# Designing a minibinder against an HTH-type transcriptional regulator

The target is an HTH-type transcriptional regulator from unclassified Candidatus Omnitrophota, or possibly one domain of it.

Target sequence: MNGKLAIAQDRFIEGISRIADTFGLNRFVIQLYALLYLRDKPLSLDEMAGALGVSKGNVSVNIRELEKWGAVRNIWVKGSRKDYYQAEPDIKKVFVNKIASAVEKRSEEISSLLDEFGRILNSANGDLNGEEEKLAATYAKKLNEIKRVRDTVVSAAGMMRKIM

Starting binder sequence: GPTRAELERSLRENIAGAISAAQRFLEGERRAKYDPVGGRAMIESARKDHKDHAFDAMLDFAALKQMQ

The predicted pose of the binder on its target:
Amino acid sequence: MNGKLAIAQDRFIEGISRIADTFGLNRFVIQLYALLYLRDKPLSLDEMAGALGVSKGNVSVNIRELEKWGAVRNIWVKGSRKDYYQAEPDIKKVFVNKIASAVEKRSEEISSLLDEFGRILNSANGDLNGEEEKLAATYAKKLNEIKRVRDTVVSAAGMMRKIM
Amino acid sequence: GPTRAELERSLRENIAGAISAAQRFLEGERRAKYDPVGGRAMIESARKDHKDHAFDAMLDFAALKQMQ
């Protein structure tokens, strides 16, 4: 491979990995997608493993994750019993959809935490003195503020997915 | 490279662009009920604009995060 082309490839993978890190996405999964995105043909699991210097088993687990995202698809190759995969060529669609999905998942996790906090706060009713009642009211107000922010974030993520 | 202030401005502009595109997408859906061709054209234009702005906003955000 030409030295400038190799540098360009490394810069692409580094940049996309920083996006992955920022949004809590798995680095290896994203590097696997980047490999497939830069190629002009479907690759087998063995070819992907060889290109990345990793085990076929590692590739197999992570390629199925990419398939669940819609970032790759399984390709039938006439005369071969091997599974081949090719990247979705619209990289912006892939990342926008995945980040929206990650935001929704994190919001579900936050919702569970907020529900538990609310239950604990409610269970204390009747046991609080005047100072503690004021603190509990403050907590309830803060909880509602966080819930409104969550609702806004979930709505935005849902719209992003609808438009894609 | 860009400054922090430039990235913050770019991020705000891209978020605003994405919101504007989402509004046009919804208007395109309403228009399609009585003008299918015009509504579809509006939807497809808005979808592209939303994707472009949303992706650029993500890049701006990631770049700002690295400057911390």
């Amino acid at each position: 491979m030409n030295g400038k082309l190799a540098i360009a490839q490394d810069r692409f993978i580094e940049g996309i990995s920083r996006i992955a890190d920022t949004f809590g996405l798995n680095r290896f999964v994203i590097q696997l997608y980047a490999l497939l995105y830069l190629r002009d043909k479907p690759l087998s699991l063995d070819e992907m493993a060889g290109a990345l210097g990793v085990s076929k088993g590692n590739v197999s687990v992570n390629i199925r994750e990419l398939e669940k995202w819609g970032a790759v698809r399984n390709i039938w190759v006439k005369g071969s019993r091997k599974d081949y995969y090719q990247a979705e060529p619209d990289i912006k669609k892939v990342f926008v959809n995945k980040i929206a999905s990650a935001v929704e998942k994190r919001s579900e996790e936050i919702s569970s935490l907020l529900d538990e906090f609310g239950r604990i706060l409610n269970s204390a009713n009747g046991d609080l003195n005047g100072e503690e009642e004021k603190l509990a009211a403050t907590y309830a107000k803060k909880l509602n503020e966080i819930k409104r922010v969550r609702d806004t974030v979930v709505s935005a993520a849902g719209m992003m997915r609808k438009i894609m | 490279g860009p400054t922090r202030a430039e990235l913050e401005r770019s991020l705000r502009e891209n978020i605003a662009g994405a919101i504007s595109a989402a509004q046009r997408f919804l208007e395109g859906e309403r228009r399609a009920k009585y003008d299918p061709v015009g509504g579809r054209a509006m939807i497809e234009s808005a979808r592209k604009d939303h994707k472009d702005h949303a992706f650029d906003a993500m890049l701006d955000f990631a770049a700002l995060k690295q400057m911390q």

Every structure and binding effect here is computed, and none is measured.

## Variant 1

Are the binder mutations His50→Phe and Met58→Ile a gain, a loss or a wash?

Prediction: A gain, so this variant becomes the template, the best design so far.

Both sit in the binder's second helix. Phe50 keeps histidine's contacts with the target's Met160 and Ile163 and adds Met164. Ile58, like methionine, lies against the target's Phe23, Val96 and Ile99. Nonpolar side chains plausibly suit these greasy patches, but neither mutation can be credited separately.

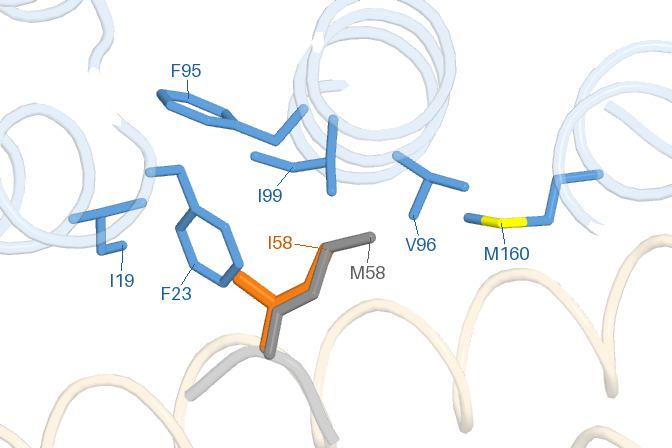
Met58→Ile near the target's Phe23, Val96 and Ile99, with the old side chain gray, the new one orange and target residues blue. Only one of the repeated predictions is pictured each time, with dashes for its possible hydrogen bonds; some don't hold up in repeat predictions, and the text doesn't count them.

## Variant 2

Do Phe50→Leu and Ile58→Met raise binding?

Prediction: They lower it sharply.

The template's contacts around the target's Met160 and Val96 give way to an uncertain placement. Met58 is accommodated in the starting design, which casts suspicion on Leu50 or the pairing.

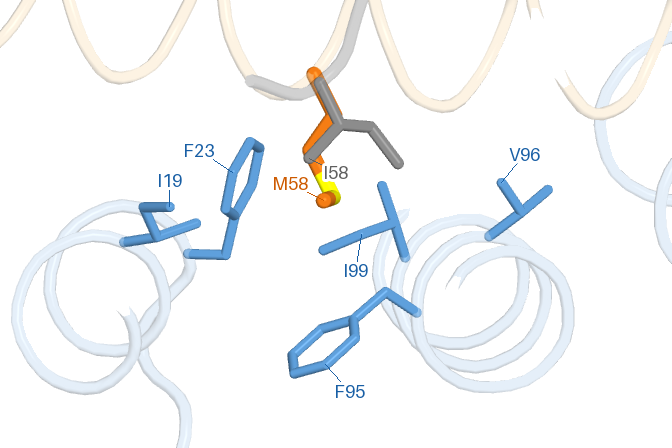
Ile58→Met near the target's Phe23, Val96 and Ile99.

## Variant 3

Is the variant with Arg47→Ile and Lys65→Gly a stronger binder than the template?

Prediction: No, much weaker.

In the template, Arg47 touches the target's Ile163 and hydrogen-bonds to its backbone, while Lys65 rests against the target's Thr22. Isoleucine's side chain cannot make that bond, and glycine tends to destabilize helices. Either could explain why the variant cannot be placed reliably.

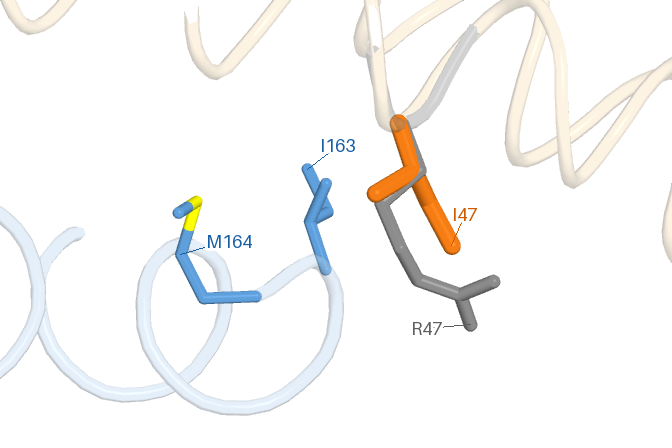
Arg47→Ile, overlaid on the template's pose, near the target's Ile163 and Met164.

## Variant 4

Does Ala62→Thr improve binding to the target?

Prediction: Yes, and it is carried forward.

In the template's second helix, Ala62 touches the target's Ile19. Threonine keeps that contact and also reaches the target's Arg18. A somewhat larger, partly polar side chain seems to suit this boundary between greasy and charged surface.

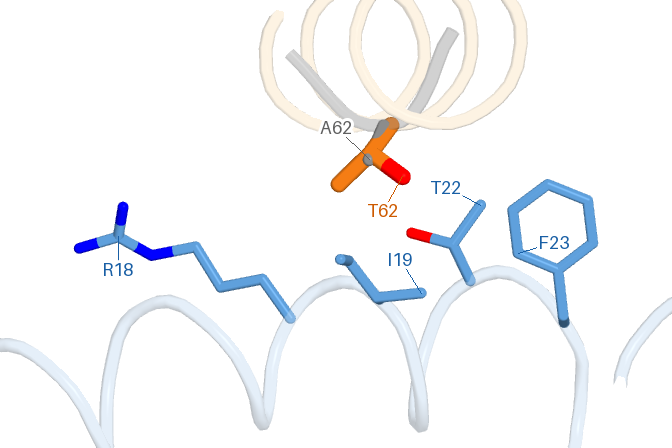
Ala62→Thr near the target's Arg18 and Ile19.

## Variant 5

How would Phe50→Thr and Phe61→Val change the binder's engagement with the target?

Prediction: They greatly weaken it.

Phe50 covers the target's Met160, Ile163 and Met164, and Phe61 its Thr22 and Phe23. With both rings replaced by small side chains, the model finds no dependable arrangement. This pair alone cannot show which change matters.

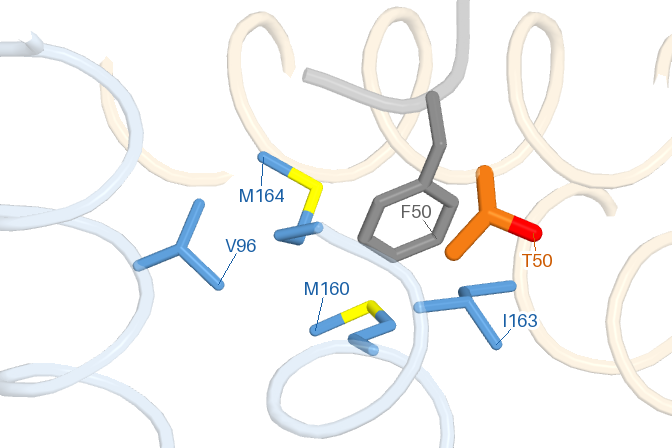
Phe50→Thr near the target's Met160, Ile163 and Met164.

## Variant 6

Are Ser10→Glu and Leu26→Gln a gain, a loss or a wash?

Prediction: A loss.

Both lie in the binder's first helix, where position 10 makes no lasting target contact in either form. Gln26 still touches the target's Met159, but a polar amide is probably a poorer partner for methionine than leucine is. An indirect effect of Glu10 remains possible.

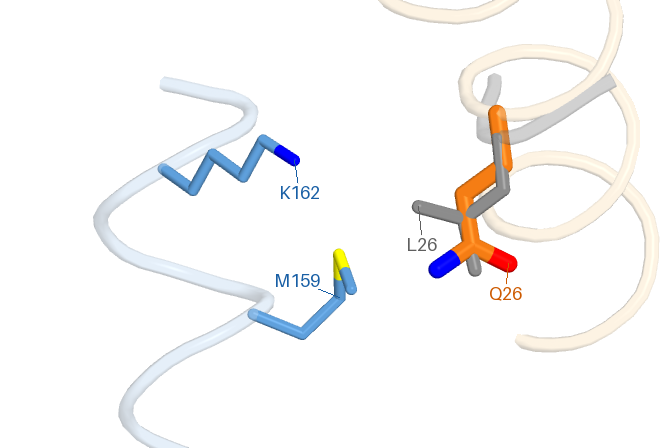
Leu26→Gln near the target's Met159 and Lys162.

## Variant 7

Do Phe25→Met and Phe61→Ile raise binding?

Prediction: No, it drops steeply.

Phe25, in the first helix, leans on the target's Lys162 and Ile163, while Phe61 meets its Thr22 and Phe23. Both replacements are hydrophobic, yet the binder's position becomes uncertain, suggesting that ring shape or size matters at one site or both.

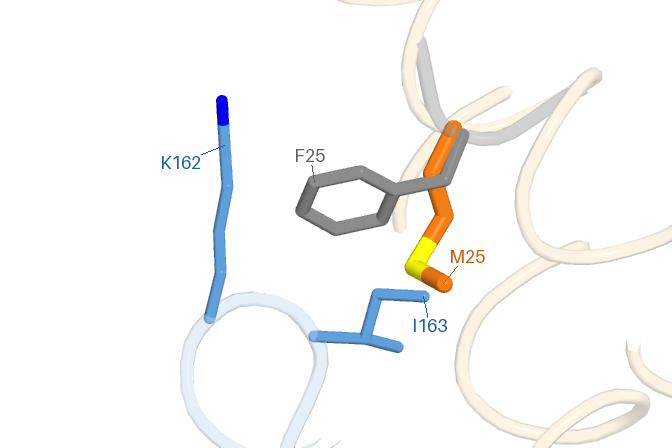
Phe25→Met, overlaid on the template's pose, near the target's Lys162 and Ile163.

## Variant 8

Is the variant with Val37→Glu and Phe50→Thr a stronger binder than the template?

Prediction: Yes, stronger, and both mutations join the template.

Thr50 retains the contacts with the target's Met160, Ile163 and Met164, so no ring is needed there. Position 37, in the second helix, stays off the interface, and the binder's Phe25 loses touch with the target's Lys162. These contacts do not explain the gain, but Thr50's tolerance here points to Phe61→Val as the problem in variant 5.

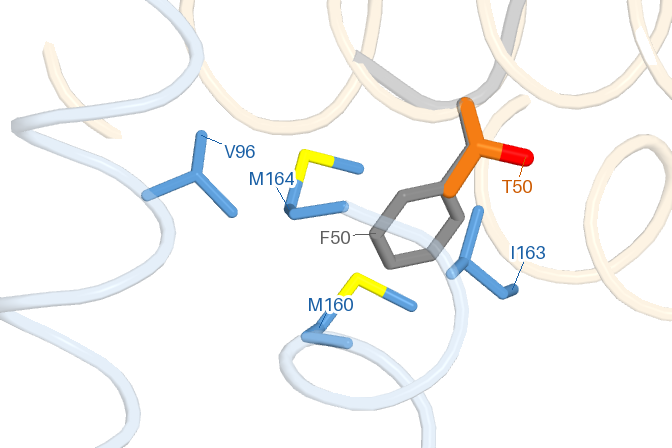
Phe50→Thr near the target's Met160, Ile163 and Met164.

## Variant 9

Do Lys51→Ile and Ala54→Phe improve binding to the target?

Prediction: No, they make it far worse.

Lys51 forms a salt bridge with the target's Asp90 and touches its Lys92, Lys93 and Met164. Ala54 sits against the target's Val96. Isoleucine removes the charge and phenylalanine may crowd a tight spot, either of which could account for the unsettled complex.

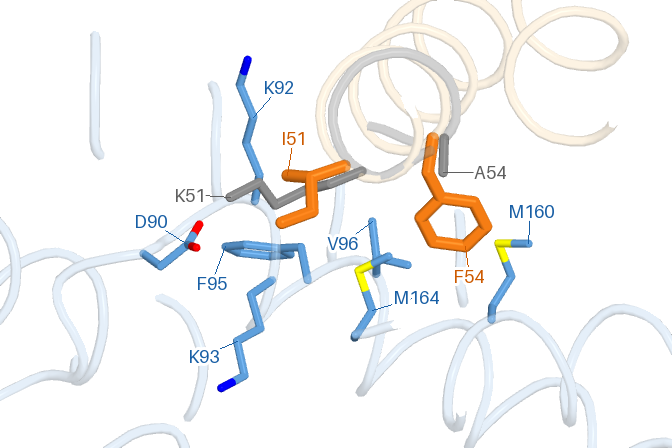
Lys51→Ile and Ala54→Phe, overlaid on the template's pose, near the target's Asp90, Lys92 and Val96.

## Variant 10

How would Phe61→Val alone change engagement with the target?

Prediction: It weakens engagement severely.

Valine still meets the target's Phe23 but no longer reaches its Thr22. With the mutation isolated, the likely lesson is that this surface needs a broad ring to cover it, which also fits variants 5 and 7.

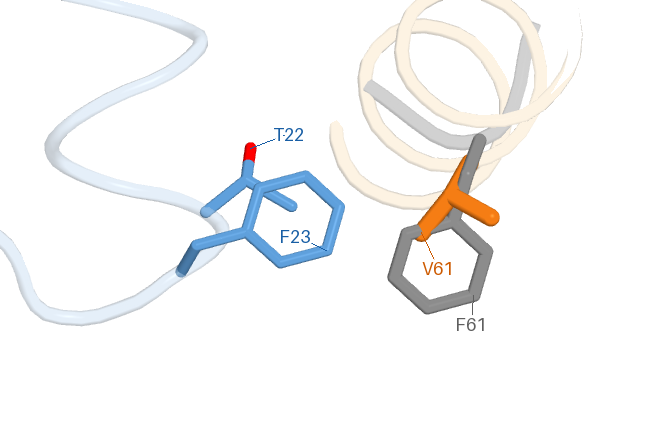
Phe61→Val near the target's Thr22 and Phe23.

## Variant 11

Are Met42→Glu and Phe61→Val a gain, a loss or a wash?

Prediction: A large loss.

Position 42, in the second helix, has no persistent target contact before or after. Val61 again misses the target's Thr22, and the binder's Leu59 comes away from the target's Ile19. Val61 is probably enough to explain the result.

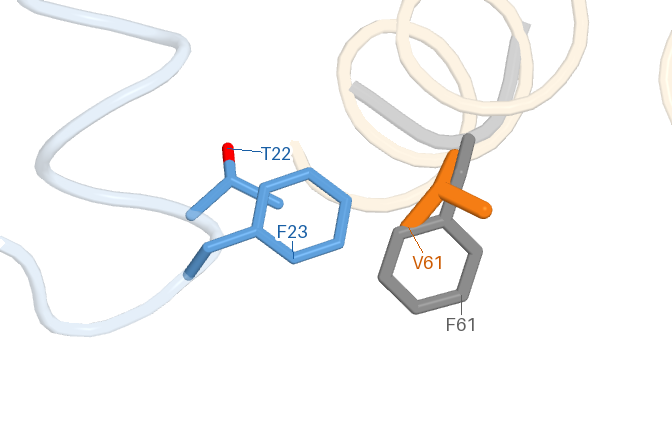
Phe61→Val near the target's Thr22 and Phe23.

## Variant 12

Does Glu8→Leu raise binding?

Prediction: It doesn't; binding is about flat, and the template stays.

Neither side chain at this first-helix position makes steady contact with the target, so the added hydrophobic surface presumably has no partner.

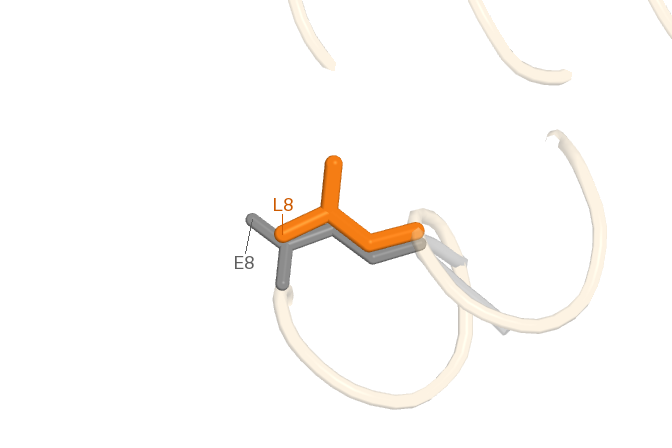
Glu8→Leu, with no target residue close enough to draw.

## Variant 13

Is the Lys65→Ser variant a stronger binder than the template?

Prediction: No, far weaker.

Lysine rests against the target's Thr22, whereas serine only grazes it. Elsewhere, the salt bridge between the binder's Glu29 and the target's Lys162 disappears. Lysine's reach may help seat the whole binder, consistent with the glycine result in variant 3.

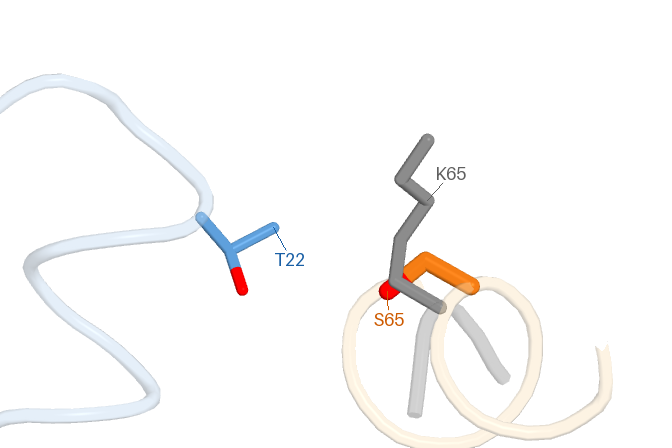
Lys65→Ser near the target's Thr22.

## Variant 14

Do Leu26→Trp and Phe61→Val improve binding to the target?

Prediction: No, they make it much worse.

The template's contacts from Leu26 to the target's Met159, and from Phe61 to its Thr22 and Phe23, cannot be followed because the variant's placement is unreliable. Val61 is harmful by itself, so this says little about tryptophan.

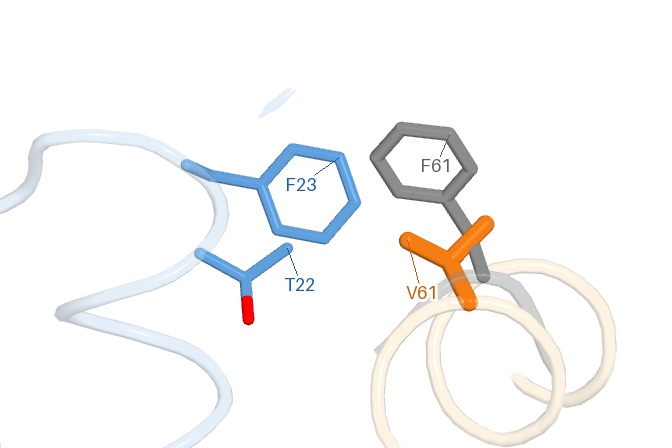
Phe61→Val, overlaid on the template's pose, near the target's Thr22 and Phe23.

## Variant 15

How would Phe25→Glu and Ala54→Leu change engagement with the target?

Prediction: They weaken it drastically.

No convincing complex emerges. Glutamate brings charge where Phe25 covers the target's nonpolar Ile163, and leucine adds bulk where Ala54 meets the target's Val96. Crowding would also fit variant 9, though neither variant isolates position 54.

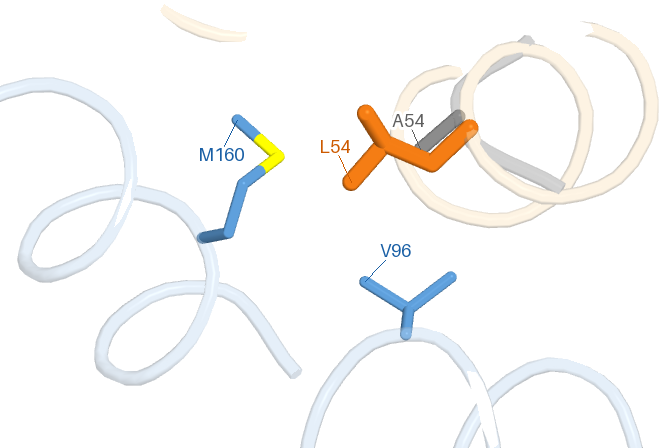
Ala54→Leu, overlaid on the template's pose, near the target's Val96 and Met160.

## Variant 16

Are Ile58→Thr and Gln66→Met a gain, a loss or a wash?

Prediction: A heavy loss.

Threonine brings a hydroxyl to the greasy patch that Ile58 covers, the target's Phe23, Val96 and Ile99. Methionine replaces the polar Gln66, which touches the target's Arg18 from the end of the second helix. Either mismatch might leave the binder without a clear docking position.

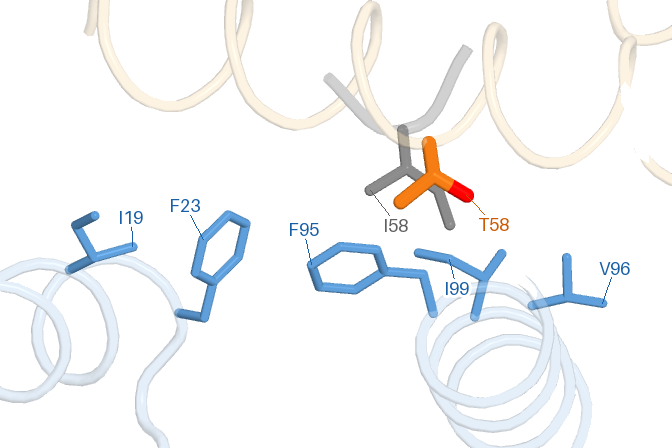
Ile58→Thr near the target's Phe23, Val96 and Ile99.

## Variant 17

Do Phe25→Glu and Gln66→Glu raise binding?

Prediction: They lower it substantially.

The template's contacts here are with the target's Ile163 and Arg18, respectively. Glu66 could in principle pair with that arginine, but the modelled complex is too uncertain to tell. Losing the Phe25 ring, as in variants 7 and 15, is a plausible cause.

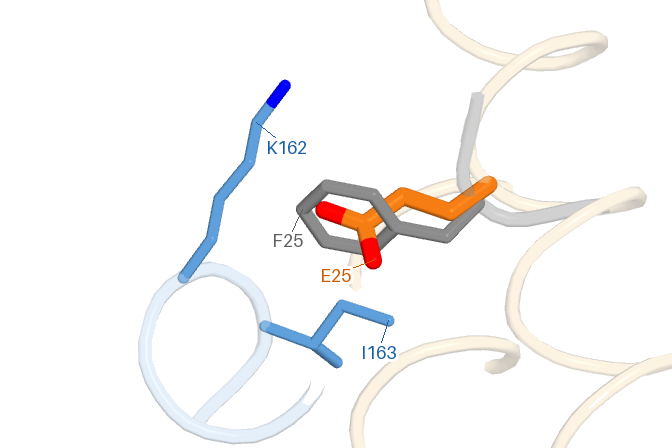
Phe25→Glu, overlaid on the template's pose, near the target's Lys162 and Ile163.

## The resulting design

Variant 8 is the best overall, differing from the start by Val37→Glu, His50→Thr, Met58→Ile and Ala62→Thr. It is predicted to bind far better than the starting design, with a confidently modelled interface.

Final binder sequence: GPTRAELERSLRENIAGAISAAQRFLEGERRAKYDPEGGRAMIESARKDTKDHAFDAILDFTALKQMQ

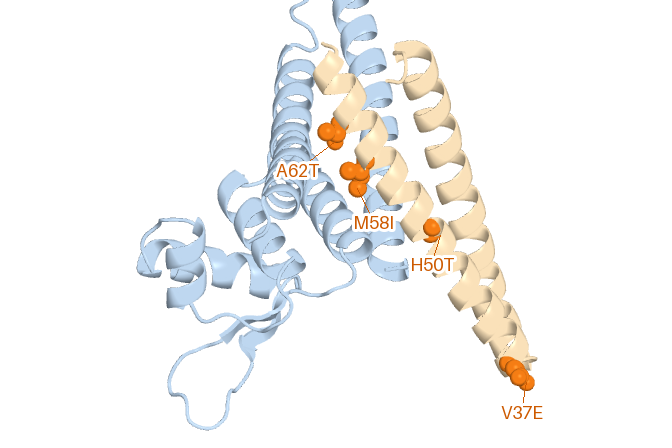
The final complex, with the target pale blue, the binder pale orange and side chains that differ from the start as orange spheres.

## What this target wants

The predictions favor a hydrophobic face on the binder's second helix: Ile58 against the target's Phe23, Val96 and Ile99, a ring at 61 across its Thr22 and Phe23, and small Ala54 beside its Val96. Single mutations most clearly support Phe61, long Lys65 at the target's Thr22, and Thr62 at its Arg18 and Ile19.

Around the target's Met159, Met160 and Ile163, the favored design uses nonpolar Phe25 and Leu26, with Thr50 alongside. It also keeps Arg47's backbone hydrogen bond and the salt bridges from binder Glu29, Lys51 and Asp52 to target Lys162, Asp90 and Lys92, respectively, though none is tested alone.

Above all, the predictions argue against shrinking binder positions 61 or 65. More tentatively, since the evidence comes from paired mutations, they discourage bulk at 54 and polar side chains at 25, 26 or 58.